The target was a rhodanese domain-containing protein from Candida.

Target sequence: MTKIYSFSDLRFISRKTLKNWIQNGLSPSGKFLVIDVRDSDYIGGHIKNSINLPSNTFYDFLPNLYKKLYDDNIKVVVFHCMLSQSRGPSATLKFLRGIEEINQLEIKEHANNIDVFVLKGGFSKWQQDYGLDKSLTDNYNEEIWKFGME

Starting minibinder sequence: MAFTRAQLKIYFRIFRRKIEKYRRGEREIDAEELAFMVRFIRYYLEVLEKDPNAKPEEIEEARRAIRLAKRFYRKQARRERKKLRKEGRKKRR

Modelled complex:
Amino acid sequence: MTKIYSFSDLRFISRKTLKNWIQNGLSPSGKFLVIDVRDSDYIGGHIKNSINLPSNTFYDFLPNLYKKLYDDNIKVVVFHCMLSQSRGPSATLKFLRGIEEINQLEIKEHANNIDVFVLKGGFSKWQQDYGLDKSLTDNYNEEIWKFGME
Amino acid sequence: MAFTRAQLKIYFRIFRRKIEKYRRGEREIDAEELAFMVRFIRYYLEVLEKDPNAKPEEIEEARRAIRLAKRFYRKQARRERKKLRKEGRKKRR
Repeated sequence: MTKIYSFSDLRFISRKTLKNWIQNGLSPSGKFLVIDVRDSDYIGGHIKNSINLPSNTFYDFLPNLYKKLYDDNIKVVVFHCMLSQSRGPSATLKFLRGIEEINQLEIKEHANNIDVFVLKGGFSKWQQDYGLDKSLTDNYNEEIWKFGME
Repeated sequence: MAFTRAQLKIYFRIFRRKIEKYRRGEREIDAEELAFMVRFIRYYLEVLEKDPNAKPEEIEEARRAIRLAKRFYRKQARRERKKLRKEGRKKRR
């Protein structure tokens, strides 16, 4: 029977854990990939080596993502948005639910064995601790983060 | 890495267009993305206010965009909170 995923099934990792993976170049399970689903709020910096799959078109790119994960032998995927409270978890659910729709058995089997996480706190918490560290964050613009809603 | 004034202007115009489409109901923008737009436009406004060549209409345009984006942020944040509350009630039933 097909697995039915809900928000309660989502697993989260801390920014400290992901920082360690980046510094070591590997997760405990092997190669990992960070997927940033931010839309126009992406331009103030991003996690080192992450790829941007904007949430508004994320579903359209899912087949390509499954193939990339297979081709690159990726064992762990980490999704996030700005806060990891809405777009990040939603994209993660779409990813998990979409595995059953994969036609190529080897790609489907690989995807079923990937450890899938959401980055707790999203980019907002990440940049607070690691924005200025060029080994952890690319293209960081410190000036944007000095401003708020006031 | 700092944006140039030309880059800031390009992104400002992109955000203005997205906010206008949101106002017309032609685009969805969640509250956190709107908050980022406010943050960015405030940075742009600071750059404009320090530029002796900036035109008054450019400054007023940025100020108006900030006010509009803040209003939409509050509206969208309330909408998102209301949606979560309704989903909580449905789960209890």

All structures and binding outcomes described here were computational predictions, and none was measured.

## Trial 1: Binder positions 33 and 43

The replacements E33→F and Y43→F, both in helix 2, ranked far worse than the starting design. Despite lying near the target's acidic D39 and D41, E33 had hydrogen-bonded to the side chain and backbone of target S40. Phenylalanine touched this loop but could not form those bonds. F43 kept tyrosine's contacts with target E143, I144 and F147, making position 33 the likelier cause.

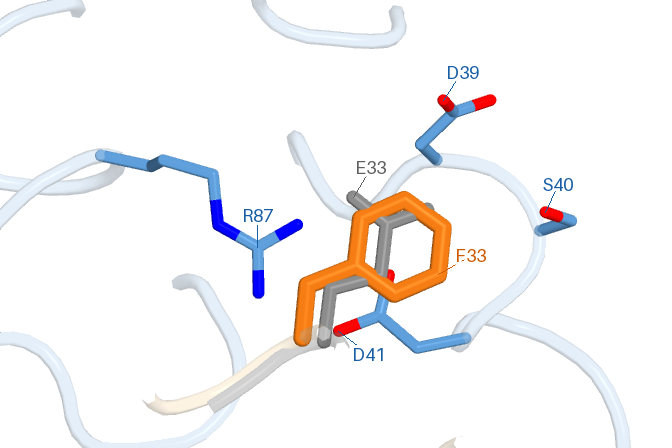
E33→F beside target D39, S40, D41 and R87, with the old side chain gray, the new one orange and target residues blue. In every panel, a dashed line is a polar contact in that particular model; the text goes by what most predictions agree on, which may be fewer bonds.

## Trial 2: Binder positions 43 and 46

Y43→A with E46→L was expected to reduce affinity greatly. Alanine reached only target F147, losing E143 and I144, while binder R42 lost its hold on target F147 and G148. Leucine still met F147 and removed a like-charge pairing with E143, but any relief apparently could not offset the lost contacts.

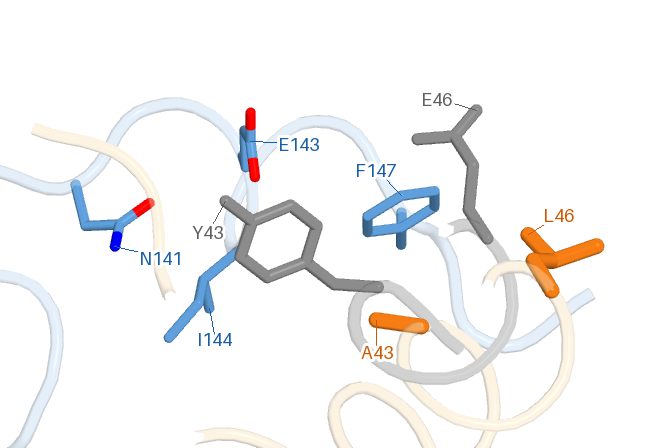
Y43→A and E46→L near target E143, I144 and F147.

## Trial 3: Binder positions 39 and 43

With R39→E and Y43→R, the binder was far less likely to bind, by the model. R39 had lain against target I144, W145 and F147, donating hydrogen bonds to the backbone of the latter two. Glutamate cannot donate such bonds, and arginine lacks tyrosine's ring. No reliable bound arrangement emerged, so the new contacts were unknown.

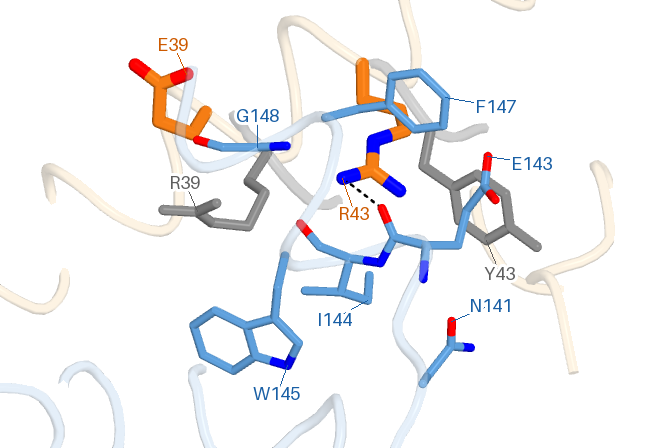
R39→E and Y43→R near target E143, I144, W145 and F147.

## Trial 4: Binder positions 32 and 33

E32→M and E33→Q together ranked worse. Methionine added target M82 to an existing contact with L83, but glutamine left the target's S40 loop for R87. Removing the negative charge beside target D39 and D41 might have seemed helpful, yet the lost hydrogen bonds to S40 may have mattered more.

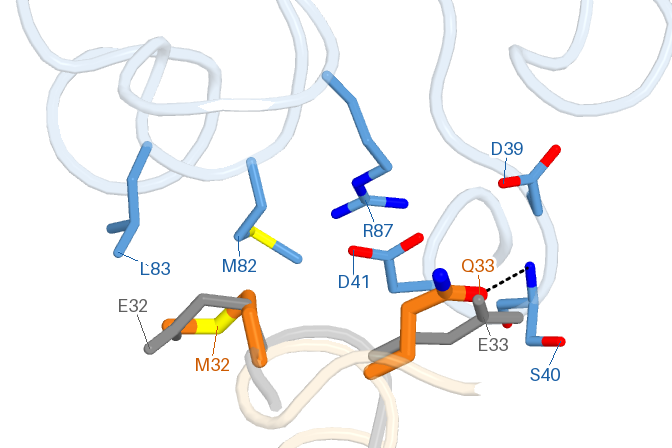
E32→M and E33→Q near target S40, M82, L83 and R87.

## Trial 5: Binder positions 30 and 33

A large drop in predicted affinity followed D30→N and E33→Y. Neutral asparagine gave up aspartate's salt bridge to target R87. Tyrosine hydrogen-bonded to target D39 and S40 but missed the S40 backbone, and binder R39 lost its bond to the backbone of target W145. Either replacement could have contributed.

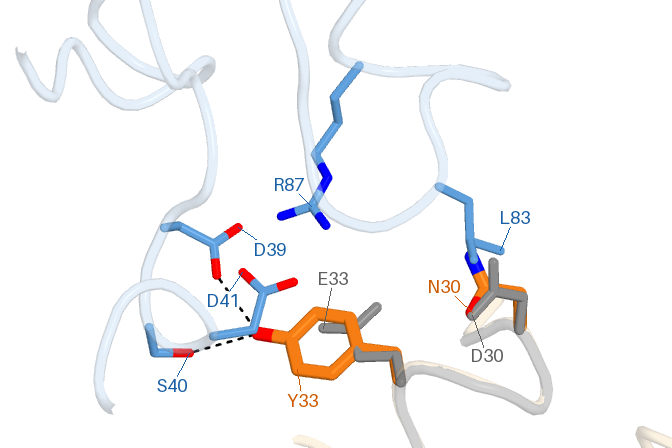
D30→N and E33→Y near target D39, S40, D41 and R87, with the old binder laid onto the new pose.

## Trial 6: Binder positions 30 and 92

The loop replacements D30→P and R92→P were expected to enhance affinity, and this variant became the working design. P30 rested against target R87 without the former salt bridge. In the tail, previously detached position 92 now grazed target S84, and binder R89 gained contact with target F7. Proline restricts backbone motion and may have steadied either loop.

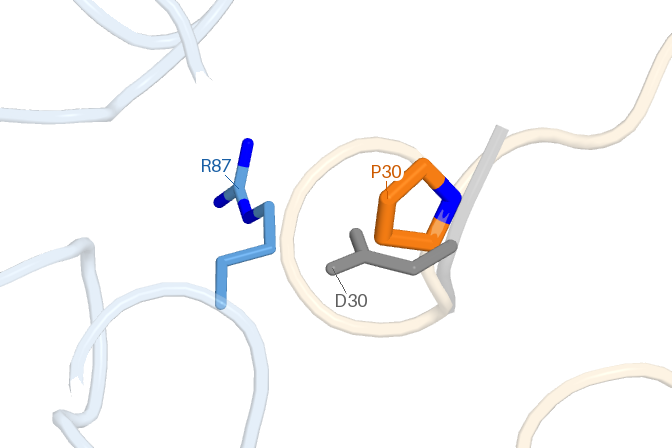
D30→P beside target R87.

## Trial 7: Binder positions 32 and 91

E32→D with K91→F ranked better still and was carried forward in the working design. By now, E32 touched target M82 and L83 and formed a salt bridge with R87. The shorter aspartate preserved these interactions but lost a hydrogen bond to the L83 backbone. F91 gave up lysine's contact with target Q85. The contacts did not explain the gain.

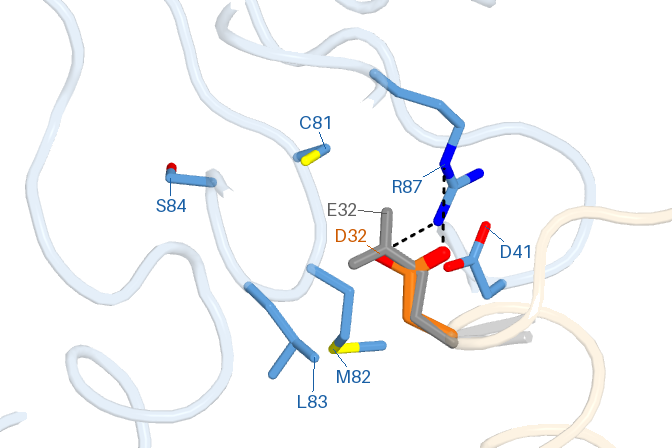
E32→D among target D41, M82, L83 and R87.

## Trial 8: Binder positions 35 and 39

Compared with the new working design, A35→P and R39→I were expected to reduce affinity. Isoleucine touched target I144, W145 and M149 but lacked arginine's backbone hydrogen bonds. Proline pressed closer to M149 than alanine had, while binder V38 lost that contact. A proline here may have distorted helix 2.

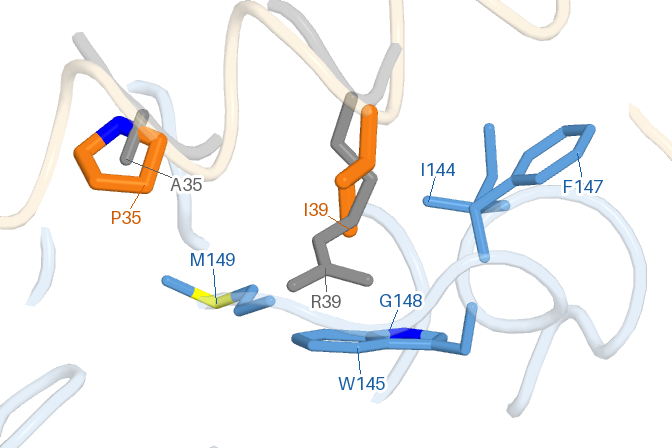
A35→P and R39→I near target I144, W145, F147 and M149.

## Trial 9: Binder positions 30 and 32

The pair P30→M and D32→Y ranked far worse. Methionine lost proline's contact with target R87, and tyrosine exchanged the R87 salt bridge for a hydrogen bond to target S124. Binder E33 also lost its bond to the backbone of target S40. The bulky ring may have disturbed this whole polar cluster.

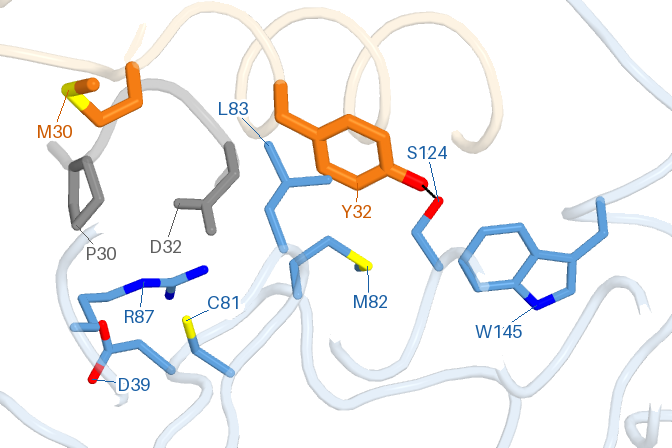
P30→M and D32→Y near target M82, L83, R87 and S124.

## Trial 10: Binder positions 30 and 39

P30→A with R39→I left predicted affinity about unchanged, and the working design was retained. Alanine still met target R87, while isoleucine lay against target W145, G148 and M149. Arginine's hydrogen bonds were therefore dispensable in this setting, which cast suspicion on the proline in trial 8.

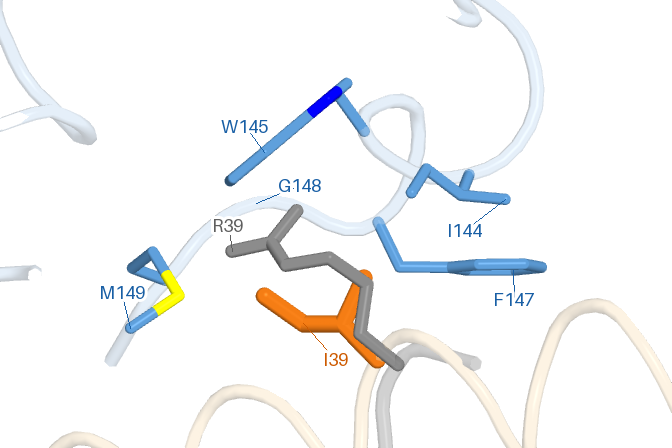
R39→I near target W145, G148 and M149.

## Trial 11: Binder positions 84 and 89

L84→E and R89→F ranked level with the working design and were not kept. Position 84, in helix 3, only brushed target Q85 with either side chain. F89 retained the contact with target F7 and added S8, and the binder's tail gained hydrogen bonds to Q85. These extra contacts brought no evident benefit.

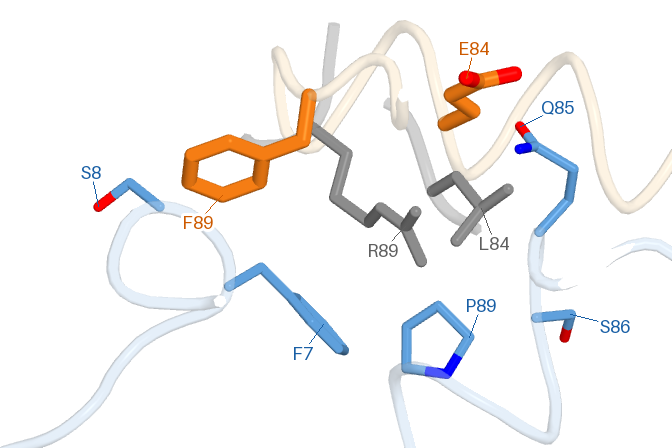
L84→E and R89→F near target F7, S8 and Q85.

## Trial 12: Binder positions 38 and 89

The binder was about as likely to bind, by the model, after V38→M and R89→I, so neither was adopted. M38 took over valine's contact with target M149, although binder K70 lost its own. I89 met target F7 as arginine had, suggesting that this contact needed no positive charge.

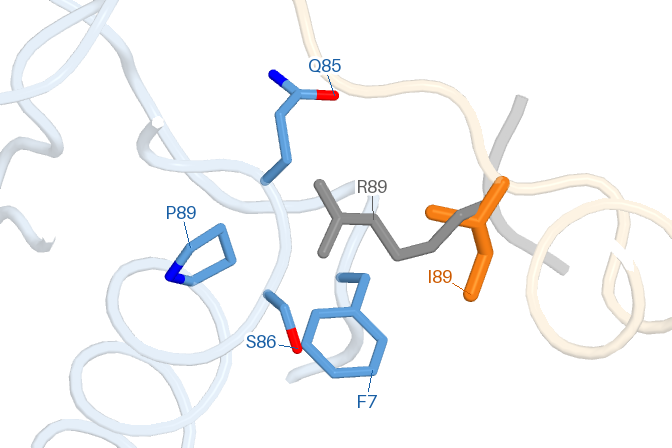
R89→I near target F7, Q85 and S86.

## Trial 13: Binder positions 33 and 89

E33→Q with R89→K was expected to reduce affinity sharply. Lysine kept the contact with target F7, at a position that had tolerated larger chemical changes. Glutamine hydrogen-bonded to target D39 and D41 instead of S40. As with every earlier replacement of E33, the bond to the S40 backbone disappeared, plausibly because it relied on glutamate's carboxylate as an acceptor.

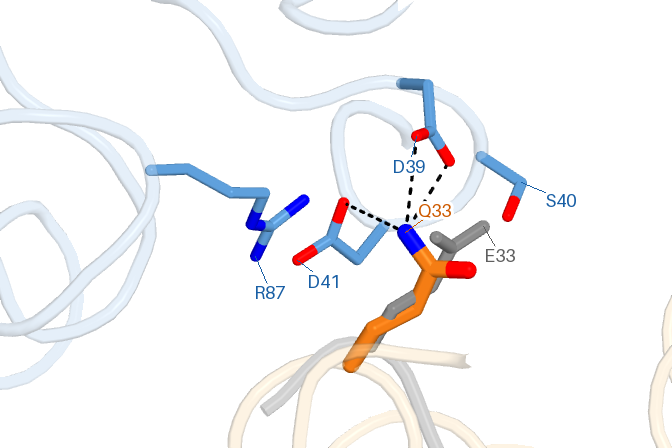
E33→Q beside target D39, S40 and D41.

## Trial 14: Binder positions 2 and 3

A2→S and F3→W, in the N-terminal loop, made little difference to the ranking and were set aside. Serine, like alanine, only skimmed target N141. Tryptophan kept phenylalanine's contacts with target I43, N141 and I144 and added G44, but binder Y43 lost touch with I144. The larger ring was apparently accommodated without advantage.

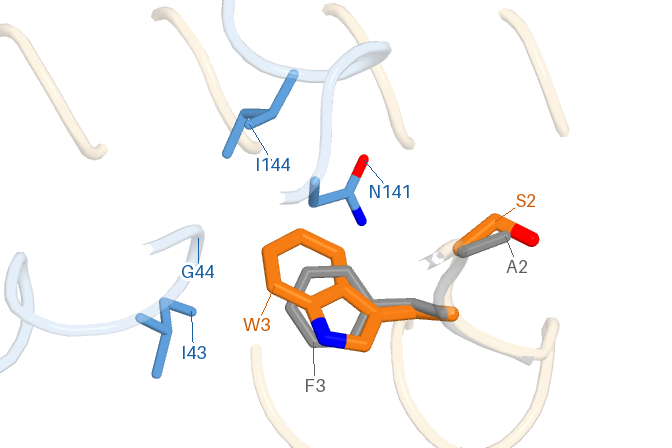
A2→S and F3→W near target I43, G44, N141 and I144.

## Trial 15: Binder positions 1 and 70

Predicted affinity held steady with M1→K and K70→R, leaving the working design in place. Position 1 lost its backbone hydrogen bond to target Y140 but kept the one to N141. In helix 3, arginine traded lysine's salt bridge with target E150 for hydrogen bonds to the backbone of M149 and E150, perhaps an even exchange.

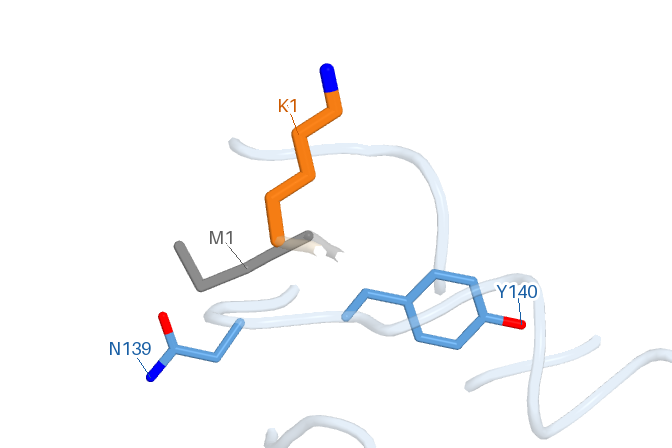
M1→K beside target N139 and Y140.

## Trial 16: Binder positions 39 and 84

R39→A combined with L84→F ranked worse. F84 made fuller contact with target Q85 and reached S86, but alanine scarcely touched the target surface that arginine had covered. Given isoleucine's result in trial 10, the likely problem was too little bulk at position 39, beyond the missing hydrogen bonds.

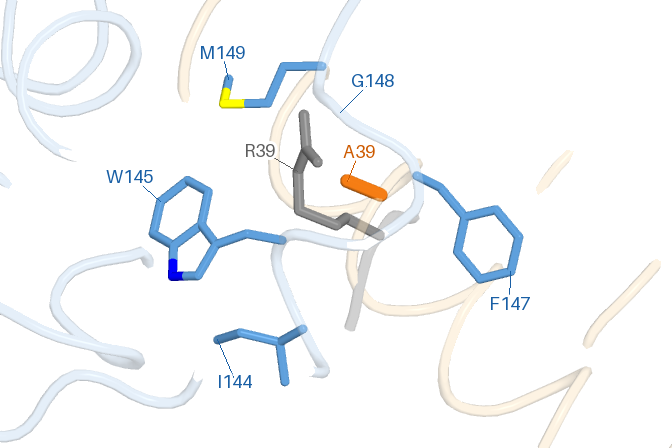
R39→A near target I144, W145, F147 and M149.

## Trial 17: Binder positions 2 and 36

A2→P and F36→W were expected to leave affinity much the same and were not carried forward. Position 2 remained at the fringe of target N141. Tryptophan met the same target residues as phenylalanine, namely D41, I43, M82, I144 and W145, so this mostly hydrophobic site seemed to accept either ring.

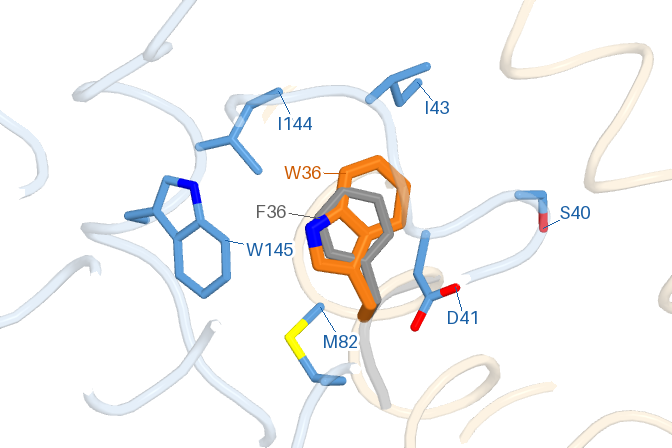
F36→W among target D41, I43, M82, I144 and W145.

## Trial 18: Binder positions 43 and 46

Y43→V and E46→T made the binder less likely to bind, by the model. Valine still reached target E143, I144 and F147, but threonine largely withdrew from F147. Binder F36 and R39 also lost interactions with target W145. Both new residues are smaller and β-branched, which may have loosened the fit or destabilized helix 2.

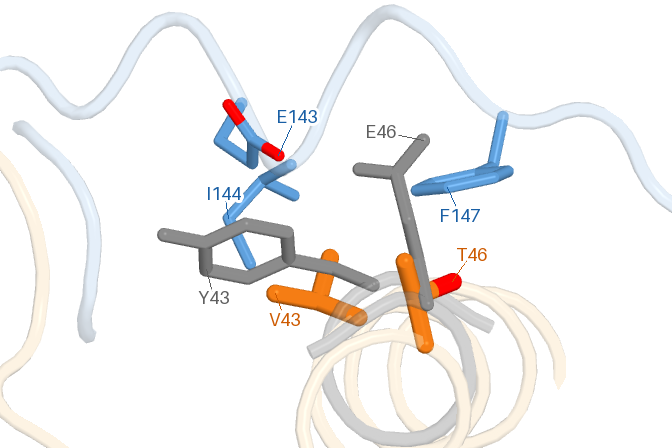
Y43→V and E46→T near target E143, I144 and F147.

## What the predictions favor

The best design came from trial 7 and carried D30→P, E32→D, K91→F and R92→P. It ranked better than the start, with a confidently predicted interface, although the paired replacements left individual contributions unresolved.

Final sequence: MAFTRAQLKIYFRIFRRKIEKYRRGEREIPADELAFMVRFIRYYLEVLEKDPNAKPEEIEEARRAIRLAKRFYRKQARRERKKLRKEGRKFPR

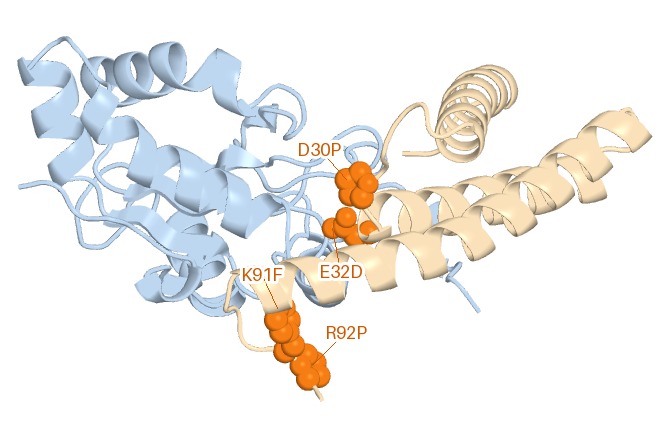
The final complex, with the target pale blue, the binder pale orange and side chains that differ from the start shown as orange spheres.

Binder helix 2 carried most of the interface. On the polar side, the predictions favored glutamate at 33 to hydrogen-bond with target S40, aspartate at 32 to pair with target R87, and a compact proline or alanine at 30. On the hydrophobic side, they favored an aromatic ring at 36, a substantial side chain such as arginine or isoleucine at 39, and keeping Y43 and E46 against target F147. Binder F3, Y11, F15 and F40 added nonpolar cover over target I43, though only F3 was varied.

Binder positions 1, 2 and 89 appeared tolerant, as did 3, 38 and 70 toward similar side chains. The predictions argued against replacing E33 despite its acidic neighbors, a bulky ring at 32, proline at 35, alanine or glutamate at 39, and shrinking 43 and 46 together.